A lone phenylalanine is the only aromatic side chain at this site on a DUF4760 domain-containing protein from Burkholderiaceae. It sits on a helical surface rich in arginine and lysine, near a short loop.

The target: MACELQSGWTTVIQASAAALSPIIAIAAGWIAWQQVRINRNKLKLDRFDKRFTVHEAAMTFVAKVATRGNVDTAEMNEFIAKTRGTRFLLSKEIADYLDEIYRNAGRLRSVSISMEALTLSDEVRQKFSDKWLELNEWFQKQLDVIPEKFSPFLSIDDM

The starting design, a 75-residue minibinder: SLREVLREILYNYFRNKYEDYPDPENLYDAVEDDLDEMFDLFKAVLGDEFPITKEEFREIFEEVLEEFIEAIERQ

Computed backbone of the complex, before any changes:
């Protein structure tokens, strides 16, 4: 009887499809779970990469200032652009330190301009020159301070 | 005199920092932090040789800023 053969074969096909459904669901669940784990790791790496980018921007800026003893507007704007956009990934301590770098760079610019004024007495020019030296020495020290400040947030020692 | 020195320094400062500023009318707001920072810096560097009050410094600062703005607007 053709109906029994067709019914038997249809039953095998339907049973096979029904058995595949829970297998596919388990595989999809496993894949979804793996996707969650991968996304968590990508977020951790992305946060680290952004924090390292801020560290590198600070090192690059300070190195330029310490080497030249001066700073221009484009350099200060670049520093702000590279560091303020990711400030929420950093502690208040690091954010305040980056602000201190920016403020001392502005002070170095002001002192550099003041030293060059034509109407200064030699005594006053020396006072500005002494301040310039103080600020320049401060910038040179920051090349060692920046890695120490960032170390807890970069887990550099884990590498 | 000290006033003449400050005017030279301030004008050179504005030219150095704000020469290419795109919107001169916004400079009055942009320089408020500059005023405070420069006053504190000059006080720290010059000490007793800086007998100018913050209000007197503001007057000089704003006078030089107006001169700077007029100069760049004539261009």
């Amino acid at each position: 009887m053709a109906c029994e053969l067709q019914s038997g074969w249809t039953t095998v096909i339907q049973a096979s499809a029904a058995a595949l459904s829970p297998i596919i669901a388990i595989a999809a669940g496993w894949i979804a779970w793996q996707q969650v784990r991968i996304n968590r790791n990508k977020l951790k790496l992305d946060r680290f990469d952004k924090r390292f980018t801020v560290h590198e921007a600070a090192m690059t800026f300070v190195a330029k200032v310490a080497t030249r003893g001066n700073v221009d507007t484009a350099e200060m704007n670049e520093f702000i652009a590279k560091t303020r956009g990711t400030r929420f990934l950093l502690s208040k301590e690091i954010a305040d330190y980056l602000d201190e770098i920016y403020r001392n760079a502005g002070r170095l610019r002001s002192v550099s301009i003041s030293m060059e004024a034509l109407t200064l007495s030699d005594e006053v020019r020396q006072k500005f020159s002494d301040k310039w030296l103080e600020l320049n020495e401060w910038f040179q020290k920051q090349l060692d301070v920046i890695p120490e400040k960032f170390s807890p947030f970069l887990s550099i020692d884990d590498m | 005199s000290l006033r003449e020195v400050l005017r030279e320094i301030l004008y050179n400062y504005f030219r150095n920092k704000y020469e290419d500023y795109p919107d001169p009318e916004n400079l009055y707001d942009a320089v408020e932090d500059d005023l405070d920072e420069m006053f504190d810096l000059f006080k720290a560097v010059l000490g007793d040789e800086f007998p100018i009050t913050k209000e007197e410094f503001r007057e000089i600062f704003e006078e030089v800023l107006e001169e700077f703005i007029e100069a760049i607007e004539r261009q």

The binder's first helix lies along target I113 and the loop from A117 to L120, while its second faces target R107, K131 and that phenylalanine, F128. All structures and binding outcomes here come from computation, and none has been measured. Each step applies script-chosen edits to the best design so far, called the reference.

## Step 1

Q: What do N16K in helix 1 and L41Q and A44D in helix 2 do together?

A: Computed binding goes down sharply. Binder K16 and D44 form salt bridges to target E116 and K131. Binder Q41 gains hydrogen bonds to target S110 and the R107 backbone, but loses leucine's packing against K131. The new polar contacts apparently cannot replace a hydrophobic side chain, and the edits are dropped.

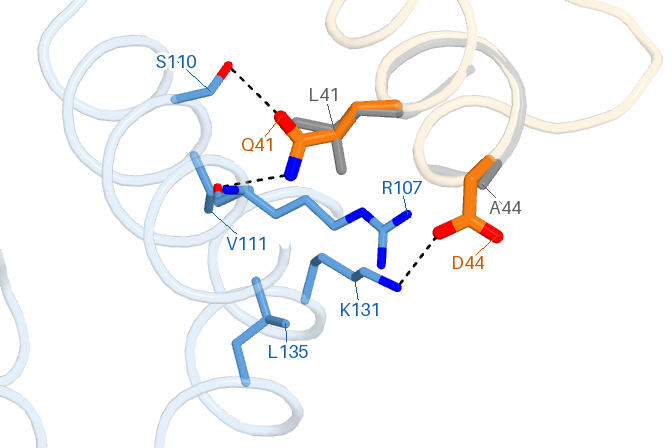
L41Q and A44D by target R107, S110, V111 and K131, with old side chains gray, new ones orange and target residues blue. The close-ups each come from a single predicted structure, whose polar contacts are dashed; the text counts only contacts that most of the models share.

## Step 2

Q: How does N12L in helix 1 fare with L41Q and F42M in helix 2?

A: The predicted loss is large, and the model cannot place the binder reliably. In the reference, binder L41 rests on target R107, V111 and K131, and binder F42 on target F128. Disturbing both may undo a shared nonpolar patch.

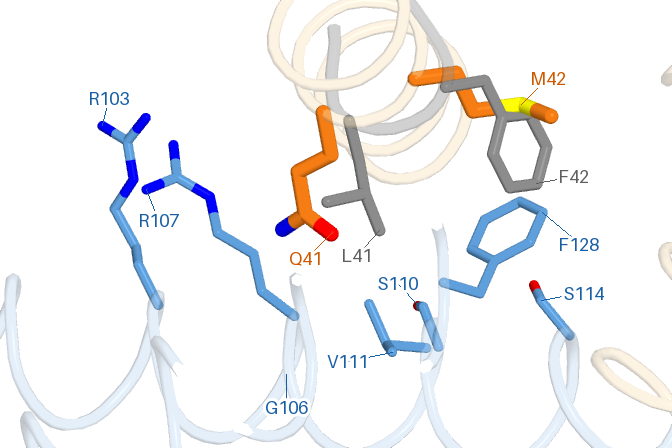
L41Q and F42M, overlaid on the reference pose, near target R107, V111 and F128.

## Step 3

Q: What about just N16K and L41Q?

A: Predicted affinity falls steeply. Binder K16 again pairs with target E116, and binder D20 picks up hydrogen bonds to target T73. However, binder Q41 loses target K131, and binder K17 leaves target R109. The loss evidently does not require A44D.

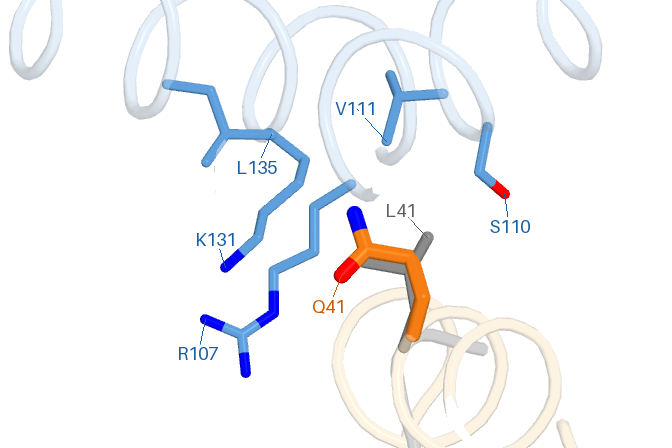
L41Q among target R107, S110, V111 and K131.

## Step 4

Q: What follows from I9S in helix 1 and E49Y in the loop after helix 2?

A: The design is far less likely to bind, by the model, and its position is uncertain. Binder I9 had packed against target S114 and A117, while binder E49 had a salt bridge to target K127. Serine gives up nonpolar bulk and tyrosine gives up charge, so either could be responsible.

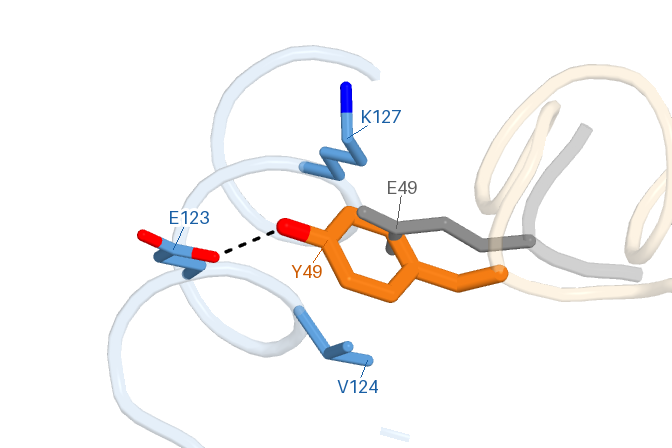
E49Y beside target E123, V124 and K127.

## Step 5

Q: Where do E37D and L41Q in helix 2, plus I72V in helix 3, take the design?

A: To a large predicted loss, with no dependable structure of the complex. Aspartate may be too short to keep binder E37's salt bridge to target R107, and binder I72 had no stable target contact. L41Q is the recurring suspect. The starting design remains the reference.

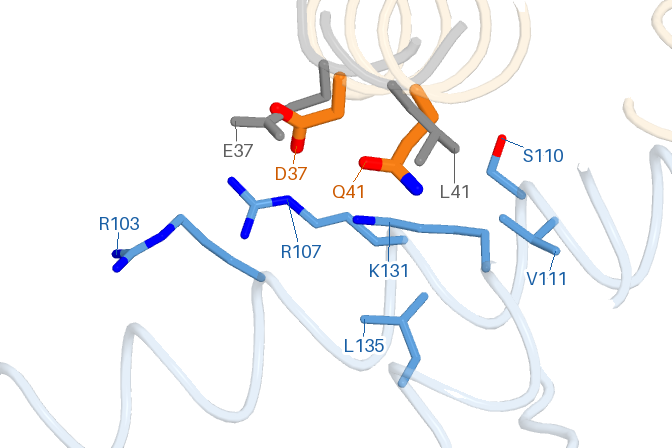
L41Q and E37D with target R103, R107, V111 and K131.

## Step 6

Q: What do N12L and K17V in helix 1 do alongside the loop edit D48E?

A: Predicted affinity rises, and all three edits enter the reference. Binder N12 only grazed target I113, whereas leucine packs against target E116 and A117. Binder V17 removes a positive charge close to target R109, and binder D20 gains a hydrogen bond to the target's T73 backbone. Binder position 48 has no lasting contact either way. Added packing and less repulsion are plausible causes, though neither is isolated.

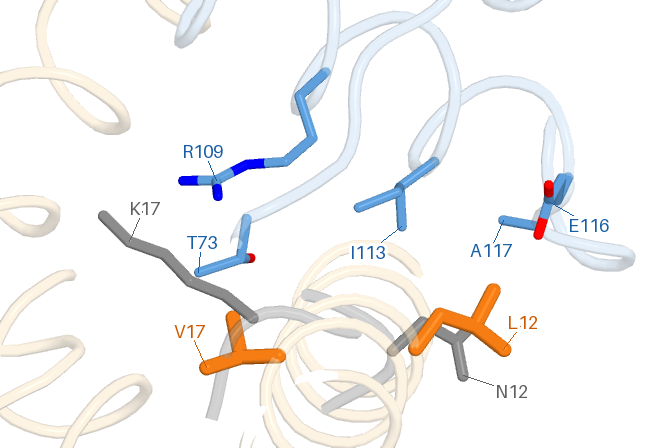
N12L and K17V near target T73, R109, I113, E116 and A117.

## Step 7

Q: How do N16K and A44D behave on this reference?

A: Computed binding is about unchanged, so neither is kept. Binder K16 adds a salt bridge to target E116, and binder D44 reaches target R107 and K131, which alanine did not. Exposed charge pairs may barely repay the cost of shedding water. Since this pair is tolerated here, L41Q looks more like the cause of the loss in step 1.

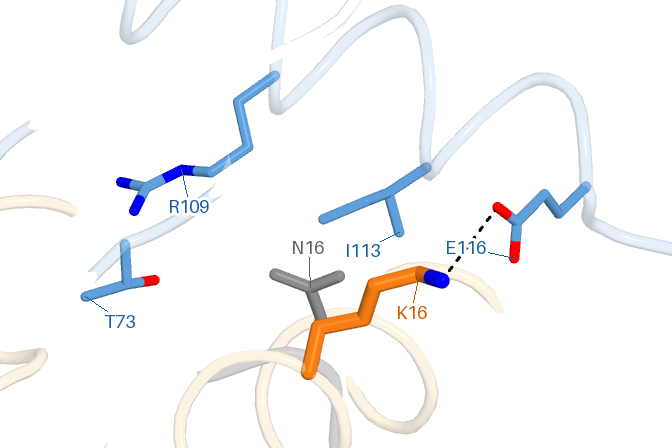
N16K with target T73, R109, I113 and E116.

## Step 8

Q: What comes of V5I and Y13L in helix 1, with E49N in the loop?

A: They are predicted to destabilize the complex. Binder I5 still meets target T119, and binder L13 keeps target I113 while adding S110. Binder N49 escapes the like charge of target E123 but forfeits the salt bridge to K127. That bridge or the missing aromatic ring could explain the decline.

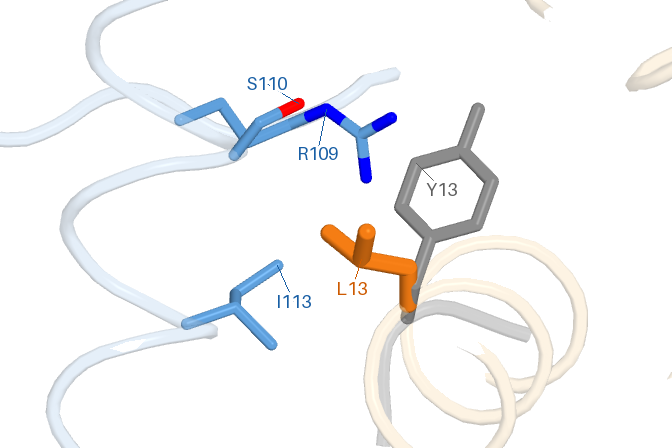
Y13L beside target R109, S110 and I113.

## Step 9

Q: How does the model treat L12M in helix 1 and L46S in helix 2?

A: Computed binding goes down a long way, and no trustworthy arrangement emerges. Binder L12 had covered target E116 and A117, and binder L46 had met target V124. Methionine stays nonpolar, so the small, polar serine seems the likelier problem.

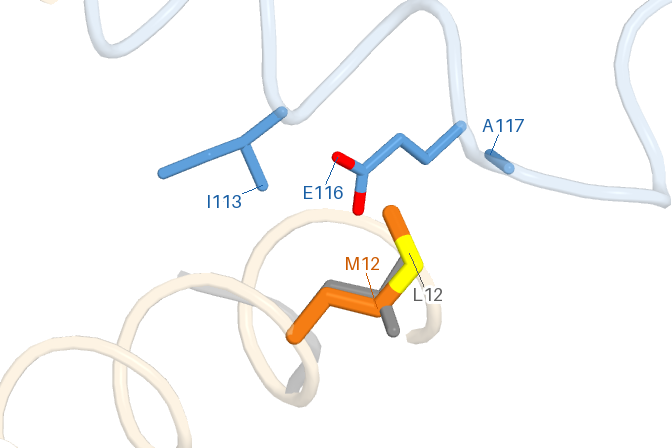
L12M, superimposed on the reference pose, by target I113, E116 and A117.

## Step 10

Q: What if L41Q and F42M come with the loop edit F50I?

A: Predicted affinity falls heavily. Binder Q41 hydrogen-bonds to the target's R107 backbone but loses V111 and K131. Binder M42 gives up the ring contact with target F128, and position 50 has no steady contact before or after. Helix 2 thus sheds much of its packing, a likely reason for the drop.

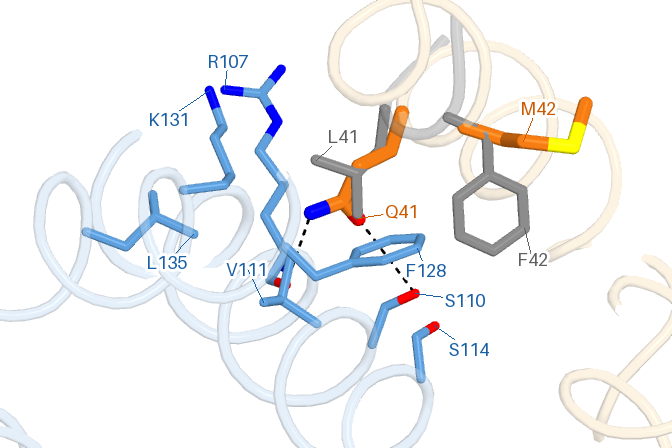
L41Q and F42M facing target R107, V111, F128 and K131.

## Step 11

Q: What is the effect of E8D and Y13R, both in helix 1?

A: A large predicted loss. Binder E8 hydrogen-bonds to the backbone of target L118 and T119, while the shorter aspartate loses those backbone bonds and holds only T119. Binder R13 merely brushes target I113, where tyrosine packed. Both reach and nonpolar contact seem to suffer.

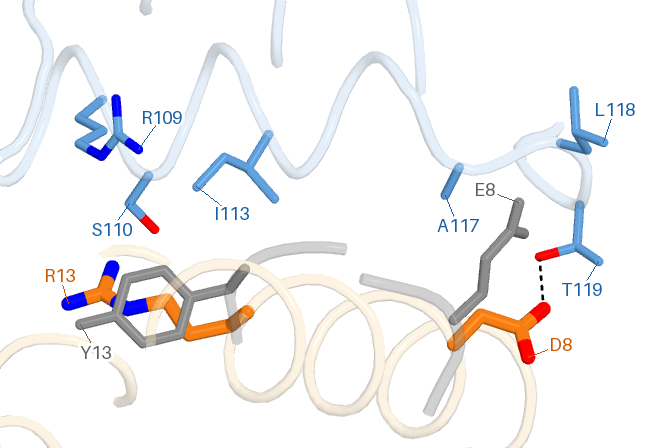
E8D and Y13R with target R109, I113, L118 and T119.

## Step 12

Q: How do Y13F in helix 1 and A44D in helix 2 play out?

A: Computed binding goes up, and both edits join the reference. Binder F13, lacking tyrosine's hydroxyl, packs against target R109 as well as I113. Binder D44 bridges to target R107 and K131, and binder L41 adds target S110. Those same bridges brought no net gain in step 7, which hints at a role for Y13F, but N16K clouds the comparison.

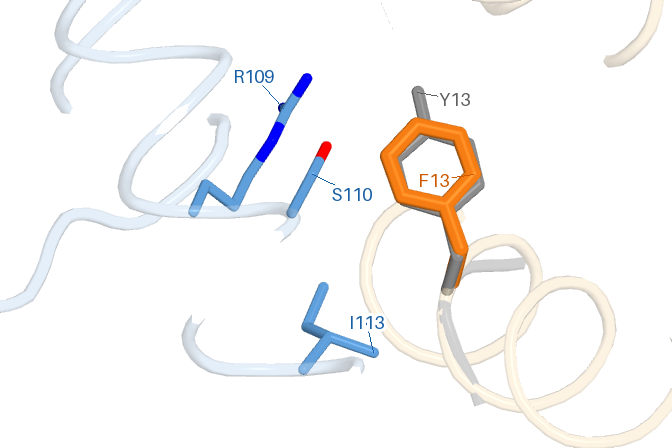
Y13F next to target R109, S110 and I113.

## Step 13

Q: What happens with I9L in helix 1 and E49I in the loop?

A: The pair is predicted to destabilize the complex severely. Binder L9 newly reaches target F128, but binder V5 loses target T119, and binder E8 loses target A117 and its bond to the L118 backbone. Binder I49 swaps the salt bridge to target K127 for packing. Leucine's different branching may nudge helix 1 off the target loop, though the lost charge could matter too.

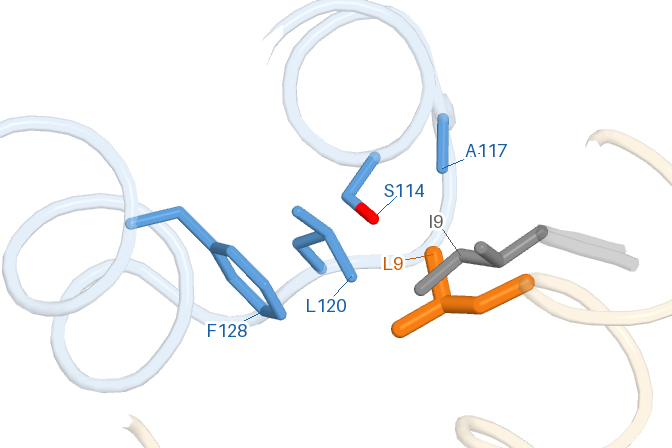
I9L among target S114, A117, L120 and F128.

## Step 14

Q: And I9L combined with E37D and L41Q?

A: By the model, this design is much less likely to bind, and it finds no convincing placement. In the reference, binder E37 pairs with target R103, and binder L41 touches target R107, S110, V111 and K131. Each edit has featured in an earlier loss, so their shares cannot be separated.

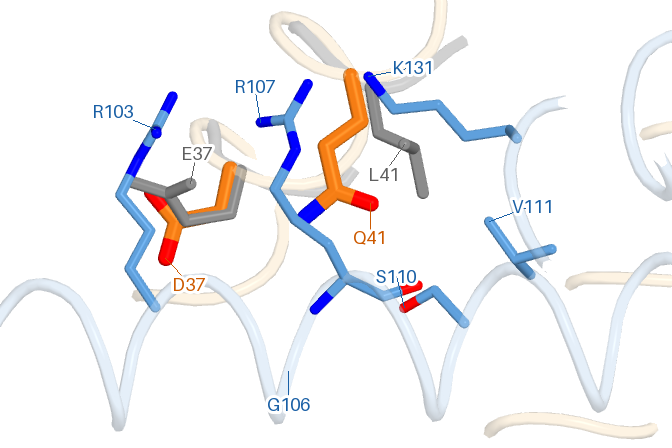
L41Q and E37D, mapped onto the reference pose, near target R103, R107, V111 and K131.

## Step 15

Q: What does the reversion F13Y do together with E37Q and L41F?

A: Predicted affinity falls sharply. Binder Y13 keeps the same packing partners, while neutral Q37 loses the salt bridge to target R103. Binder F41 trades target K131 for F128, and binder D34 loses a salt bridge to target R109. The missing charge pairs may be the cause, or the ring may fit less well than leucine.

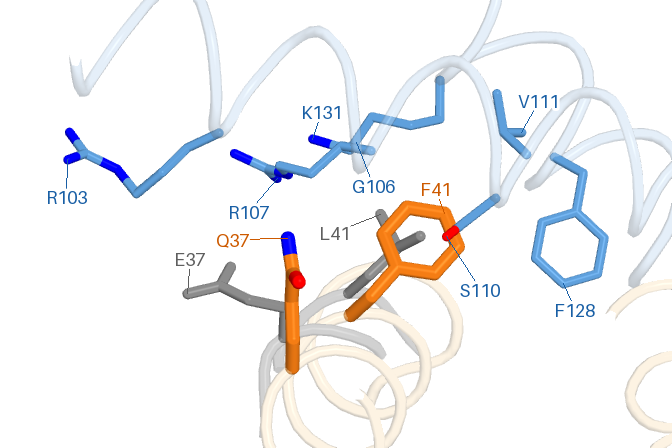
L41F and E37Q with target R103, R107, F128 and K131.

## Step 16

Q: How do I9L and L41Q do when binder E37 is left alone?

A: The predicted loss is again large, with the complex too uncertain to read new contacts. E37D is therefore not needed for a drop like that in step 14. The edits alter side chains that met target S114 and the patch around V111, perhaps loosening both helices at once.

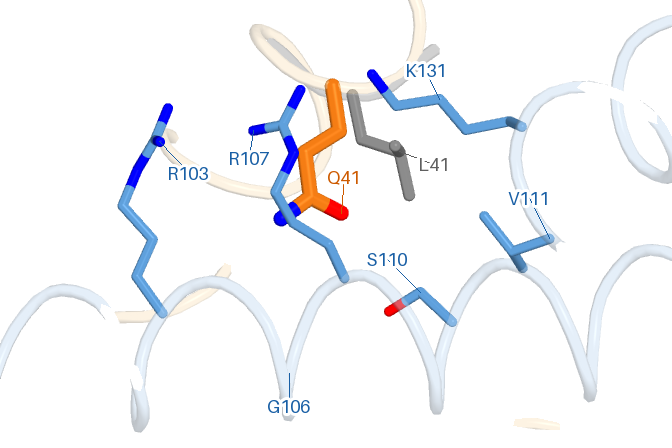
L41Q, placed on the reference pose, beside target R107, S110, V111 and K131.

## Step 17

Q: What do E8Q in helix 1 and M38L in helix 2 bring?

A: Computed binding goes down. Binder Q8 preserves the hydrogen bonds to target L118 and T119 but no longer packs against them. Binder position 38 only skims target S110 either way, and binder D34 loses its bridge to target R109. A charged glutamate may accept those hydrogen bonds more strongly than a neutral amide.

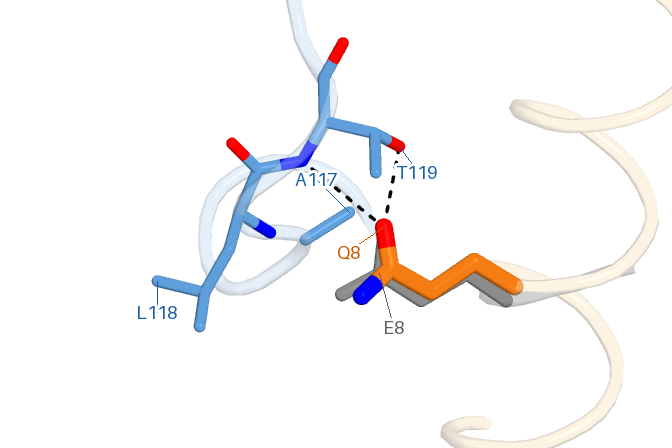
E8Q at target A117, L118 and T119.

## Step 18

Q: What about L12W in helix 1 with D40S in helix 2?

A: Predicted affinity falls a great deal, and the model settles on no reliable binding mode. Tryptophan may be too bulky where binder L12 lay against target E116 and A117. Binder D40 had no persistent target contact, so contacts cannot explain any part it plays.

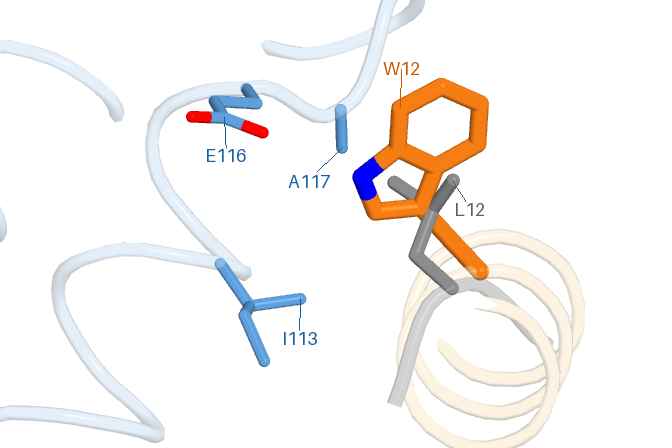
L12W by target I113, E116 and A117.

## The resulting design

The best design overall comes from step 12 and carries N12L, Y13F, K17V, A44D and D48E. Its predicted affinity is far above that of the start, and its interface is modelled with confidence.

Its sequence: SLREVLREILYLFFRNVYEDYPDPENLYDAVEDDLDEMFDLFKDVLGEEFPITKEEFREIFEEVLEEFIEAIERQ

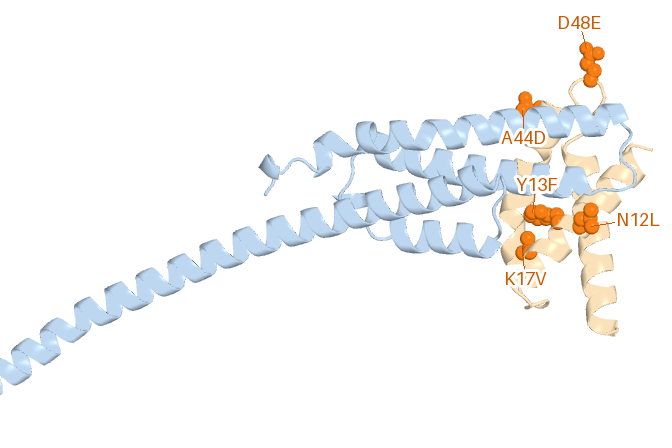
The whole final complex, with the target pale blue, the binder pale orange and side chains that differ from the start as orange spheres.

## What this target wants

Because edits always came in groups, the preferences at single positions are inferences.

On binder helix 1, the predictions favor glutamate at position 8, long enough to reach the backbone of target L118 and T119, with isoleucine at 9 against target S114. They favor leucine at 12 over target E116 and A117, phenylalanine at 13 against target R109 and I113, and an uncharged residue at 17.

On binder helix 2, they favor a nonpolar cluster: L41 on target V111 and the long stems of R107 and K131, F42 and V45 on target F128, and L46 on target V124. Around it, the binder's acidic D34, E37, D44 and loop residue E49 meet the target's arginines and lysines.

The clearest thing to avoid is glutamine at binder position 41, which accompanies a large predicted loss every time. The predictions also lean against serine in place of the nonpolar contacts, shortening or neutralizing the interface acids, leucine at 9, and large rings at 12 or 41. Extra salt bridges do not assure a predicted gain, and they do not rescue the designs here that give up L41.